Editing an antibody Fv against a Bacillaceae sigma-70 region 4 domain-containing protein

The site on this RNA polymerase sigma-70 region 4 domain-containing protein from Bacillaceae poses a mixed chemical problem. Its helices and short loops set many carboxylates among hydrophobic side chains and polar amides, so a binder has to cover nonpolar surface while making up for the water it strips from polar groups.

Target: MVQGTMSAFEYFVKQLDYQVQTLEMILSMKEEGKSVEEISEFVGVSPTEVNKARPKHLEVAKEDLNRYQRRLKRGL

Starting Fv: VH: EVQLVESGGGLVQPGGSLRLSCAASGFTISDYRMHWVRQSPGKGLEWVARINLSYGATRYADSVKGRFTISADTSKNTAYLQMNSLRAEDTAIYYCSRSPNRSPSLFDYWGQGTLVTVSS VL: DIQMTQSPILLSASVGDRVTITCRASQDIYRFLAWYQQRTNGSPRLLIYSYYLLASGVPSRFSGSRSGTDFTLTISSLQPEDIADYYCQQLFSESSTFGAGTKVEIK

Backbone model:
Amino acid sequence: MVQGTMSAFEYFVKQLDYQVQTLEMILSMKEEGKSVEEISEFVGVSPTEVNKARPKHLEVAKEDLNRYQRRLKRGL
Amino acid sequence: EVQLVESGGGLVQPGGSLRLSCAASGFTISDYRMHWVRQSPGKGLEWVARINLSYGATRYADSVKGRFTISADTSKNTAYLQMNSLRAEDTAIYYCSRSPNRSPSLFDYWGQGTLVTVSS
Amino acid sequence: DIQMTQSPILLSASVGDRVTITCRASQDIYRFLAWYQQRTNGSPRLLIYSYYLLASGVPSRFSGSRSGTDFTLTISSLQPEDIADYYCQQLFSESSTFGAGTKVEIK
């Protein structure tokens, strides 16, 4: 049983999903017209990170997550 | 090992004041967002206030704006809720909770709660 | 504010049953929904975040899913320790609105 190895890869995939969630929240709130301050406070990230977030970052993060989620399912 | 312990609840007349405390252990409150959430039979669970010590920001539900103040003392690892001009509809169990930064404000640990009763 | 409509209010089921609780948001909240369990005389406990991700220590019989603005909590095989109230919460807006709750009991 390789429980520890699968747990480590599962943890990695969960961290990627966390990154996607953060970007989705930031960008969705920008689309709704929320201020940088409102987004920074609600998400718990710096104003600089809010300002730097771009749709292309979310797009790349989603592609990475999808690829690694498929690998996780196959490795189970 | 994460613990949140609320205190300071009690019976108070309308218009009165109370100060709630939330003593945290097993983590450093300055690394998190700290919240107060209340629960009553009439309104269920309601978020009340939060403080983000990393960014010096406070936020309040509309129902308590101007009457309640959230604060913290990092040297005591304790958050506070000062409640002024209390009303009957403020009667509830008040929970302290935390949220990790870099995420939506989800409440991953909750204290046991402290009862506040506002009644003539 | 975003309204969270939770159903049913009361769910009676037998040990071993598959049970389903539904929560509908009044507007799009994307993936930003959490589920909490509260046992009698207890505090709320985080079960699920981002509508499908299990919190640490939560049994695998719990799962979550989404179809548009409709979110579902499922317990694949109800156990006696699952007797509790269950709440959904939207995490998309500052108000962080909760559903009214679903009481789960063993018949």

All structures and binding effects here are model predictions, not experimental findings. Residues marked VH or VL belong to the Fv, numbered sequentially along each chain, and unmarked residues belong to the target. Each trial is compared with the parent, meaning the best design so far.

Trial 1. VH Asn101→Gln lengthens an amide side chain in CDR-H3. The starting Fv has no reliable pose, so the asparagine has no assignable contacts. Carrying this edit, the modelled complex appears more stable, and the variant becomes the parent. A pose emerges in which the glutamine only grazes Val43 and Gly44, too little contact to explain the gain.

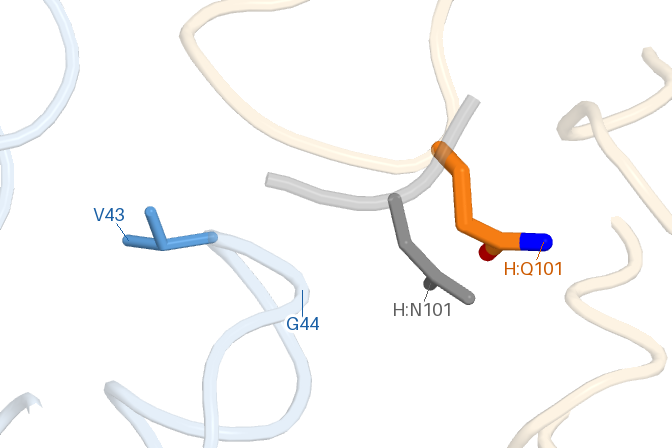
VH Asn101→Gln near Val43 and Gly44, with the old side chain gray, the new one orange and target residues blue. Each close-up shows one of several predicted models, with close polar atoms joined by dashes; only those that persist from model to model count as bonds in the text.

Trial 2. VL Leu53→Ile changes a CDR-L2 residue that brushes Asp17 and Gln21. The edit is predicted to leave binding about the same, so the parent stays. Isoleucine makes the same faint contacts, suggesting that branching matters little in so loose a fit.

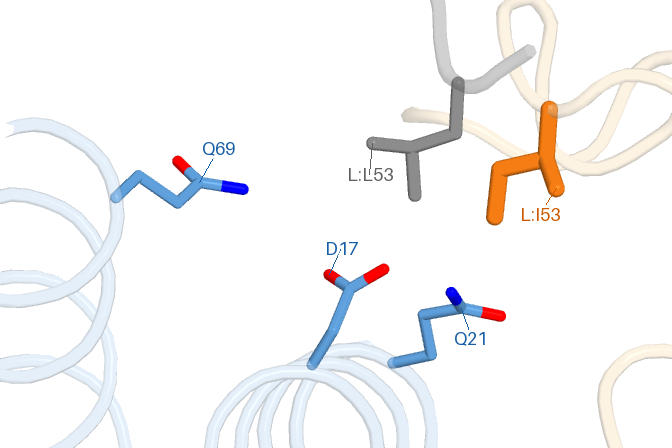
VL Leu53→Ile with Asp17, Gln21 and Gln69.

Trial 3. VH Arg102→Glu reverses the charge of a CDR-H3 residue that forms a salt bridge with Glu49. The computed result is weaker binding, and the edit is dropped. No dependable pose remains, probably because an attractive pair gives way to two repelling carboxylates.

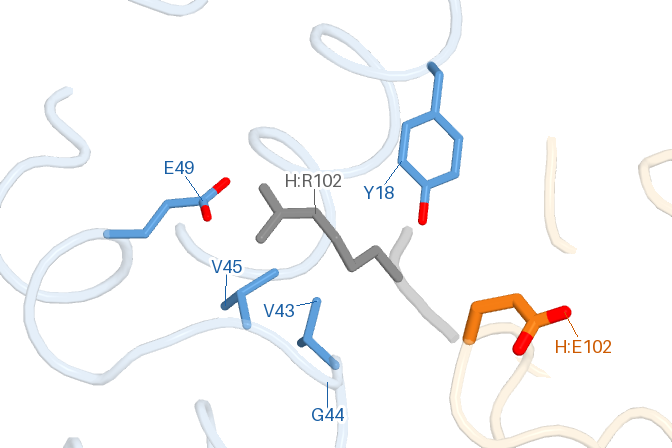
VH Arg102→Glu with Val43, Gly44, Val45 and Glu49.

Trial 4. VH Tyr55→Gly/Ser103→Ile alters two loops. The CDR-H2 tyrosine rests on Gly44 and hydrogen-bonds to the backbone of Gly44 and Val45, while the CDR-H3 serine makes a backbone-to-backbone hydrogen bond with Val43. With both introduced, the predicted verdict is impaired binding, and the parent stands. The pose becomes uncertain. Losing the ring could be responsible, as could placing a β-branched residue at a backbone contact.

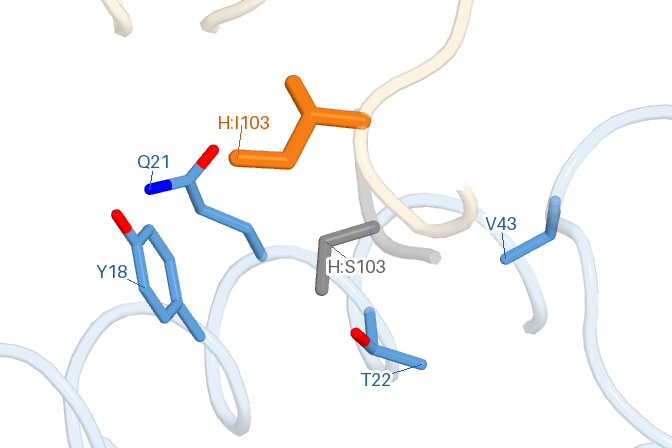
VH Ser103→Ile laid onto the parent's pose, with Tyr18, Gln21, Thr22 and Val43.

Trial 5. VL Phe32→Tyr adds a hydroxyl to a CDR-L1 ring lying against Glu24 and Met25. Binding is expected to be comparable, and the edit is not kept. The tyrosine packs against Gln21 and Met25 and hydrogen-bonds to the Gln21 backbone, while VH Tyr55 gains contact with Glu41. The new bond may only repay the cost of desolvating the hydroxyl.

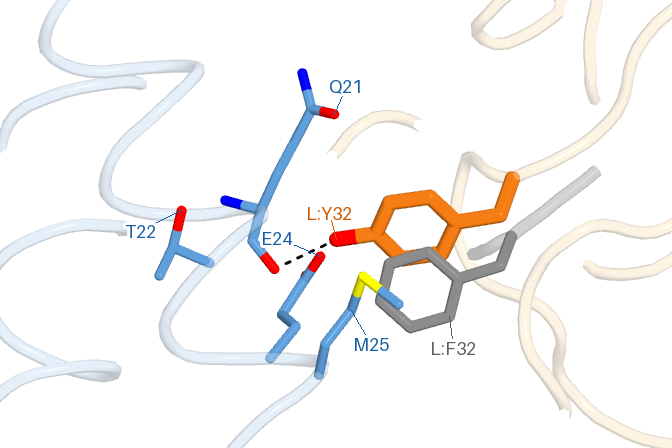
VL Phe32→Tyr with Gln21, Glu24 and Met25.

Trial 6. VL Tyr52→Ser removes a CDR-L2 ring that just reaches Asp17 and Gln69. The modelled complex appears about as stable as the parent's, and the tyrosine stays. Serine has no persistent target contact, so the ring seems to contribute little in this parent.

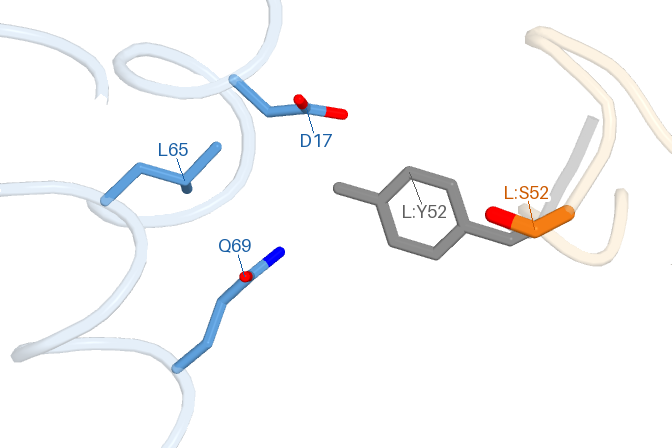
VL Tyr52→Ser with Asp17, Leu65 and Gln69.

Trial 7. VL Leu91→Trp enlarges a CDR-L3 residue in light contact with Met25 and Phe42. Binding is predicted to be essentially unchanged, and leucine is retained. The indole packs against Gln21 and Met25, VH Arg33 gains a salt bridge to Glu41, VH Tyr55 also meets Glu41, and VH Pro104 shifts from Gln21 to Phe42. The bulk apparently rearranges the interface without net benefit.

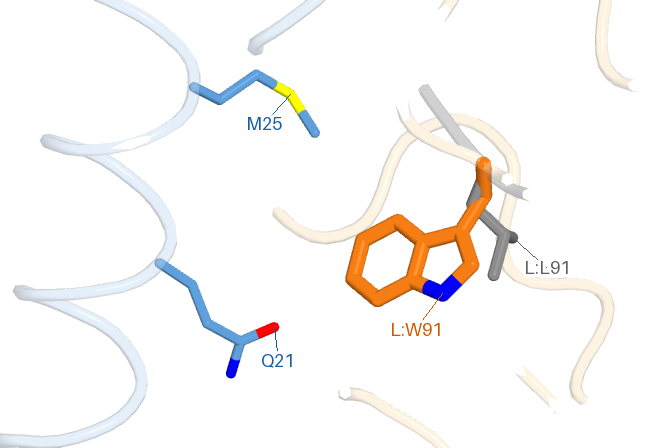
VL Leu91→Trp with Gln21 and Met25.

Trial 8. VH Tyr55→Gly/VL Ser50→Leu removes the ring on the Gly44–Val45 loop and replaces a CDR-L2 serine that skims Gln21. The pair is computed to bind more weakly and is discarded. No clear pose is found. Sharing an edit with trial 4 points toward the lost tyrosine, or the added flexibility of glycine, though neither trial isolates it.

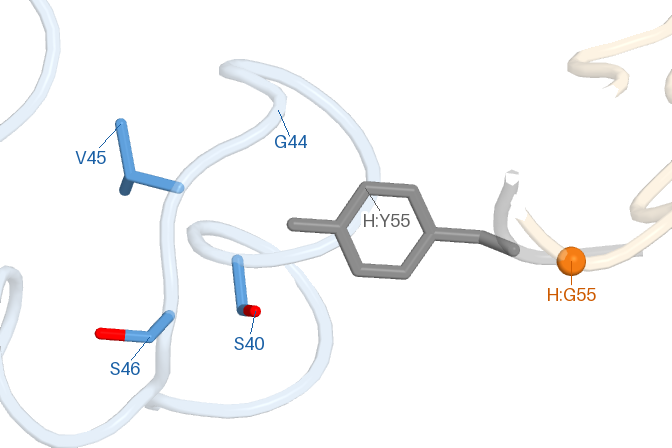
VH Tyr55→Gly laid onto the parent's pose, with Ser40, Gly44, Val45 and Ser46.

Trial 9. VH Arg59→Thr shortens a CDR-H2 side chain that lies against Glu41 and forms a salt bridge with it. The predicted verdict is impairment, so arginine stays. The Fv no longer docks convincingly, plausibly because threonine has neither the charge nor the reach.

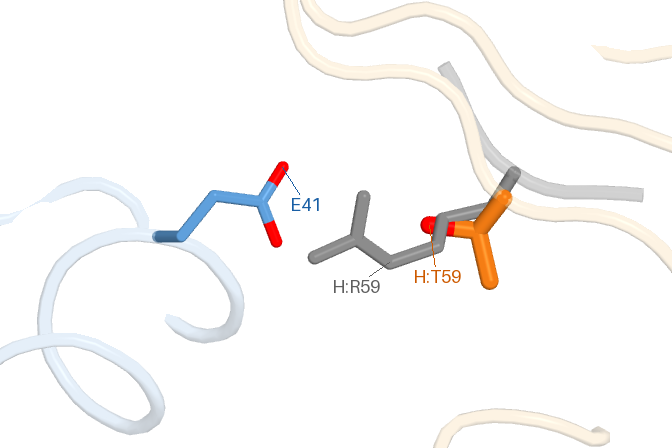
VH Arg59→Thr with Glu41.

Trial 10. VH Arg50→Pro replaces another CDR-H2 salt-bridge partner of Glu41. Binding is expected to be far poorer, and the parent is kept. The pose is unresolved. Besides removing the charge, proline lacks a backbone NH and may distort the strand leading into the loop, which could account for the size of the loss.

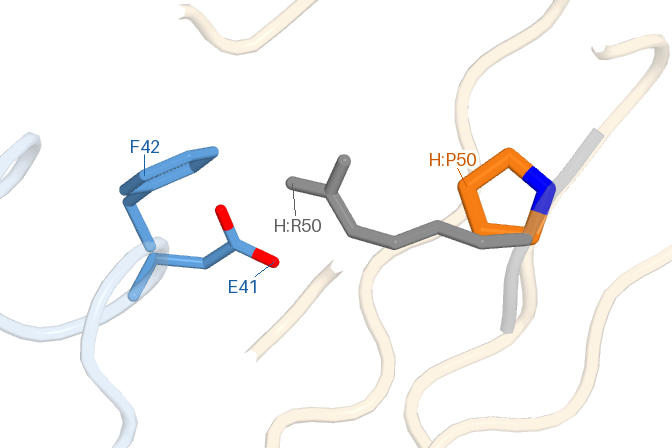
VH Arg50→Pro laid onto the parent's pose, with Glu41 and Phe42.

Trial 11. VH Arg102→Leu/VL Arg31→Phe makes two charged positions hydrophobic. The first pairs with Glu49, while the second, in CDR-L1, forms salt bridges with Asp17 and Glu24 and packs against Gln21. The modelled complex appears less stable, and neither edit survives. There is no trustworthy pose. Nonpolar groups probably serve these carboxylates poorly, but the two effects cannot be separated.

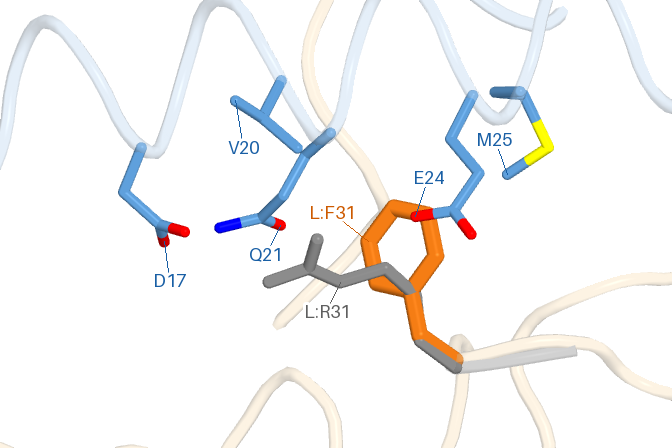
VL Arg31→Phe laid onto the parent's pose, with Asp17, Gln21 and Glu24.

Trial 12. VH Arg102→Tyr offers Glu49 a phenol in place of its salt-bridge partner. This is predicted to weaken binding and is set aside. The pose is again uncertain, suggesting that a neutral hydrogen-bond donor cannot stand in for the charge.

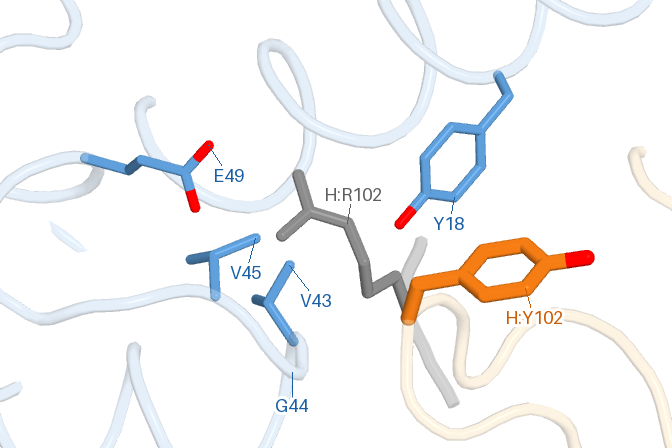
VH Arg102→Tyr with Tyr18, Val45 and Glu49.

Trial 13. VH Arg59→Tyr/Pro104→Arg replaces an arginine paired with Glu41 and a CDR-H3 proline resting on Gln21. Computed binding is weaker, so the parent continues. No settled pose results, although net charge is preserved. Losing VH Arg59 could suffice, as trial 9 suggests, but removing the proline may also loosen the loop.

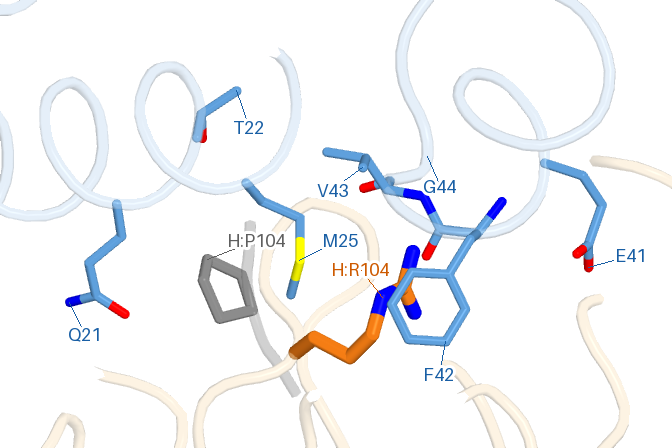
VH Pro104→Arg laid onto the parent's pose, with Gln21, Met25 and Phe42.

Trial 14. VH Arg102→Phe puts a nonpolar ring at the position paired with Glu49. The predicted verdict is impaired binding, and the edit is rejected. With no firm pose, it seems that aromatic bulk does not compensate for the ion pair.

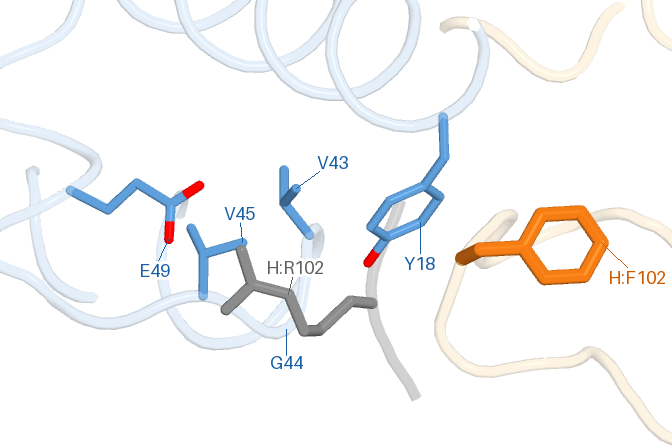
VH Arg102→Phe with Tyr18, Val43, Val45 and Glu49.

Trial 15. VH Arg102→Asn puts a short amide in place of the same partner of Glu49. Binding is expected to be poorer, and arginine remains. This variant also lacks a reliable pose. The replacements here differ widely in size and polarity, so the missing positive charge is the likeliest common cause.

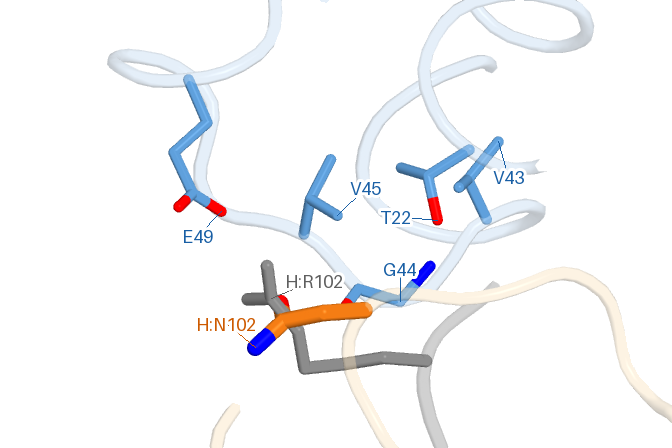
VH Arg102→Asn with Val43, Val45 and Glu49.

Trial 16. VH Ala57→Ser/Ser103→Leu changes a CDR-H2 alanine lying against Glu41 and the serine whose backbone bonds to Val43. The modelled complex appears far more stable, and this becomes the parent. VH Ser57 keeps the packing and adds a hydrogen bond to Glu41. VH Leu103 keeps the backbone bond and packs against Tyr18, Gln21 and Met25, while VH Tyr55 gains contact with Ser40 and Glu41. Both the extra donor and the buried nonpolar surface plausibly help, but neither edit is tested alone. The isoleucine of trial 4 differs in shape and came with the loss of VH Tyr55, so it is no clean comparison.

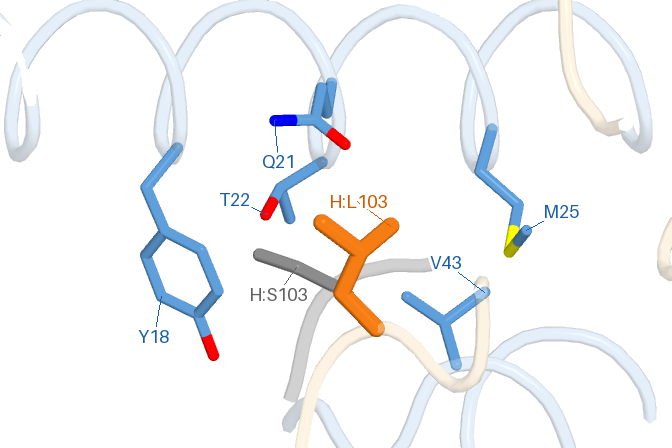
VH Ser103→Leu with Tyr18, Gln21, Met25 and Val43.

Trial 17. VL Tyr30→Lys replaces a CDR-L1 ring that sits against Ser28. The edit is predicted to strengthen binding and is carried forward. The lysine packs against Glu24 without a salt bridge. VH Arg50 gains contact with Phe42, VL Arg31 with Val20, and VL Ser50 hydrogen-bonds to Asp17, while VH Leu103 loses its Met25 contact and its backbone bond to Val43. General attraction to the acidic surface and a small reseating of the Fv may explain the gain.

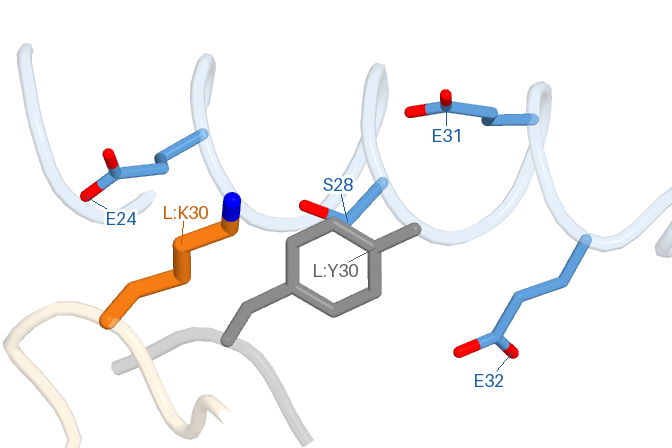
VL Tyr30→Lys with Glu24, Ser28, Glu31 and Glu32.

The best design overall carries VH Asn101→Gln/Ala57→Ser/Ser103→Leu and VL Tyr30→Lys. It is predicted to bind far better than the starting Fv, with moderate confidence in the modelled interface.

Final Fv: VH: EVQLVESGGGLVQPGGSLRLSCAASGFTISDYRMHWVRQSPGKGLEWVARINLSYGSTRYADSVKGRFTISADTSKNTAYLQMNSLRAEDTAIYYCSRSPQRLPSLFDYWGQGTLVTVSS VL: DIQMTQSPILLSASVGDRVTITCRASQDIKRFLAWYQQRTNGSPRLLIYSYYLLASGVPSRFSGSRSGTDFTLTISSLQPEDIADYYCQQLFSESSTFGAGTKVEIK

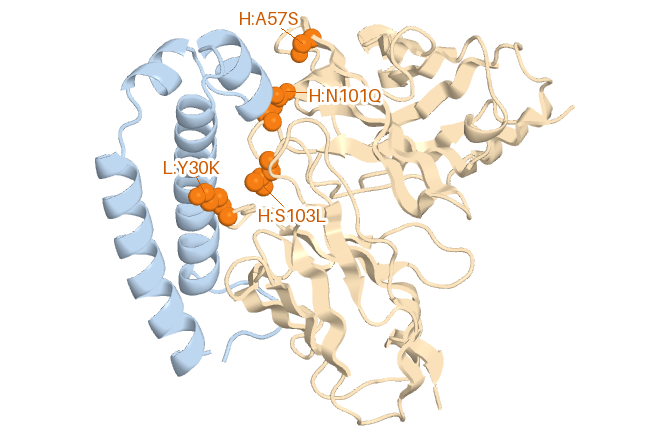
The final complex, with the target pale blue, the Fv pale orange and side chains that differ from the start as orange spheres.

For this target, the predictions favor long cationic side chains placed at specific carboxylates: VH Arg50 and Arg59 at Glu41, VH Arg102 at Glu49 and, on less direct evidence, VL Arg31 at Asp17 and Glu24. Lysine suits VL position 30, beside Glu24. They also favor a small hydroxyl at VH 57 for Glu41 together with leucine at VH 103 against Tyr18 and Gln21. Glutamine is preferred to asparagine at VH 101, for unclear reasons.

Around those positions, the final model has VH Tyr55 against Ser40 and Glu41, VH Arg33 and Pro104 against Phe42, and VL Phe32 against Gln21, Glu24 and Met25. The single edits tried at VL 32, 52, 53 and 91 make little predicted difference, so extra contacts alone need not help. What the predictions argue against is neutralizing or reversing the paired arginines, putting proline at VH 50 and, probably, cutting VH Tyr55 back to glycine.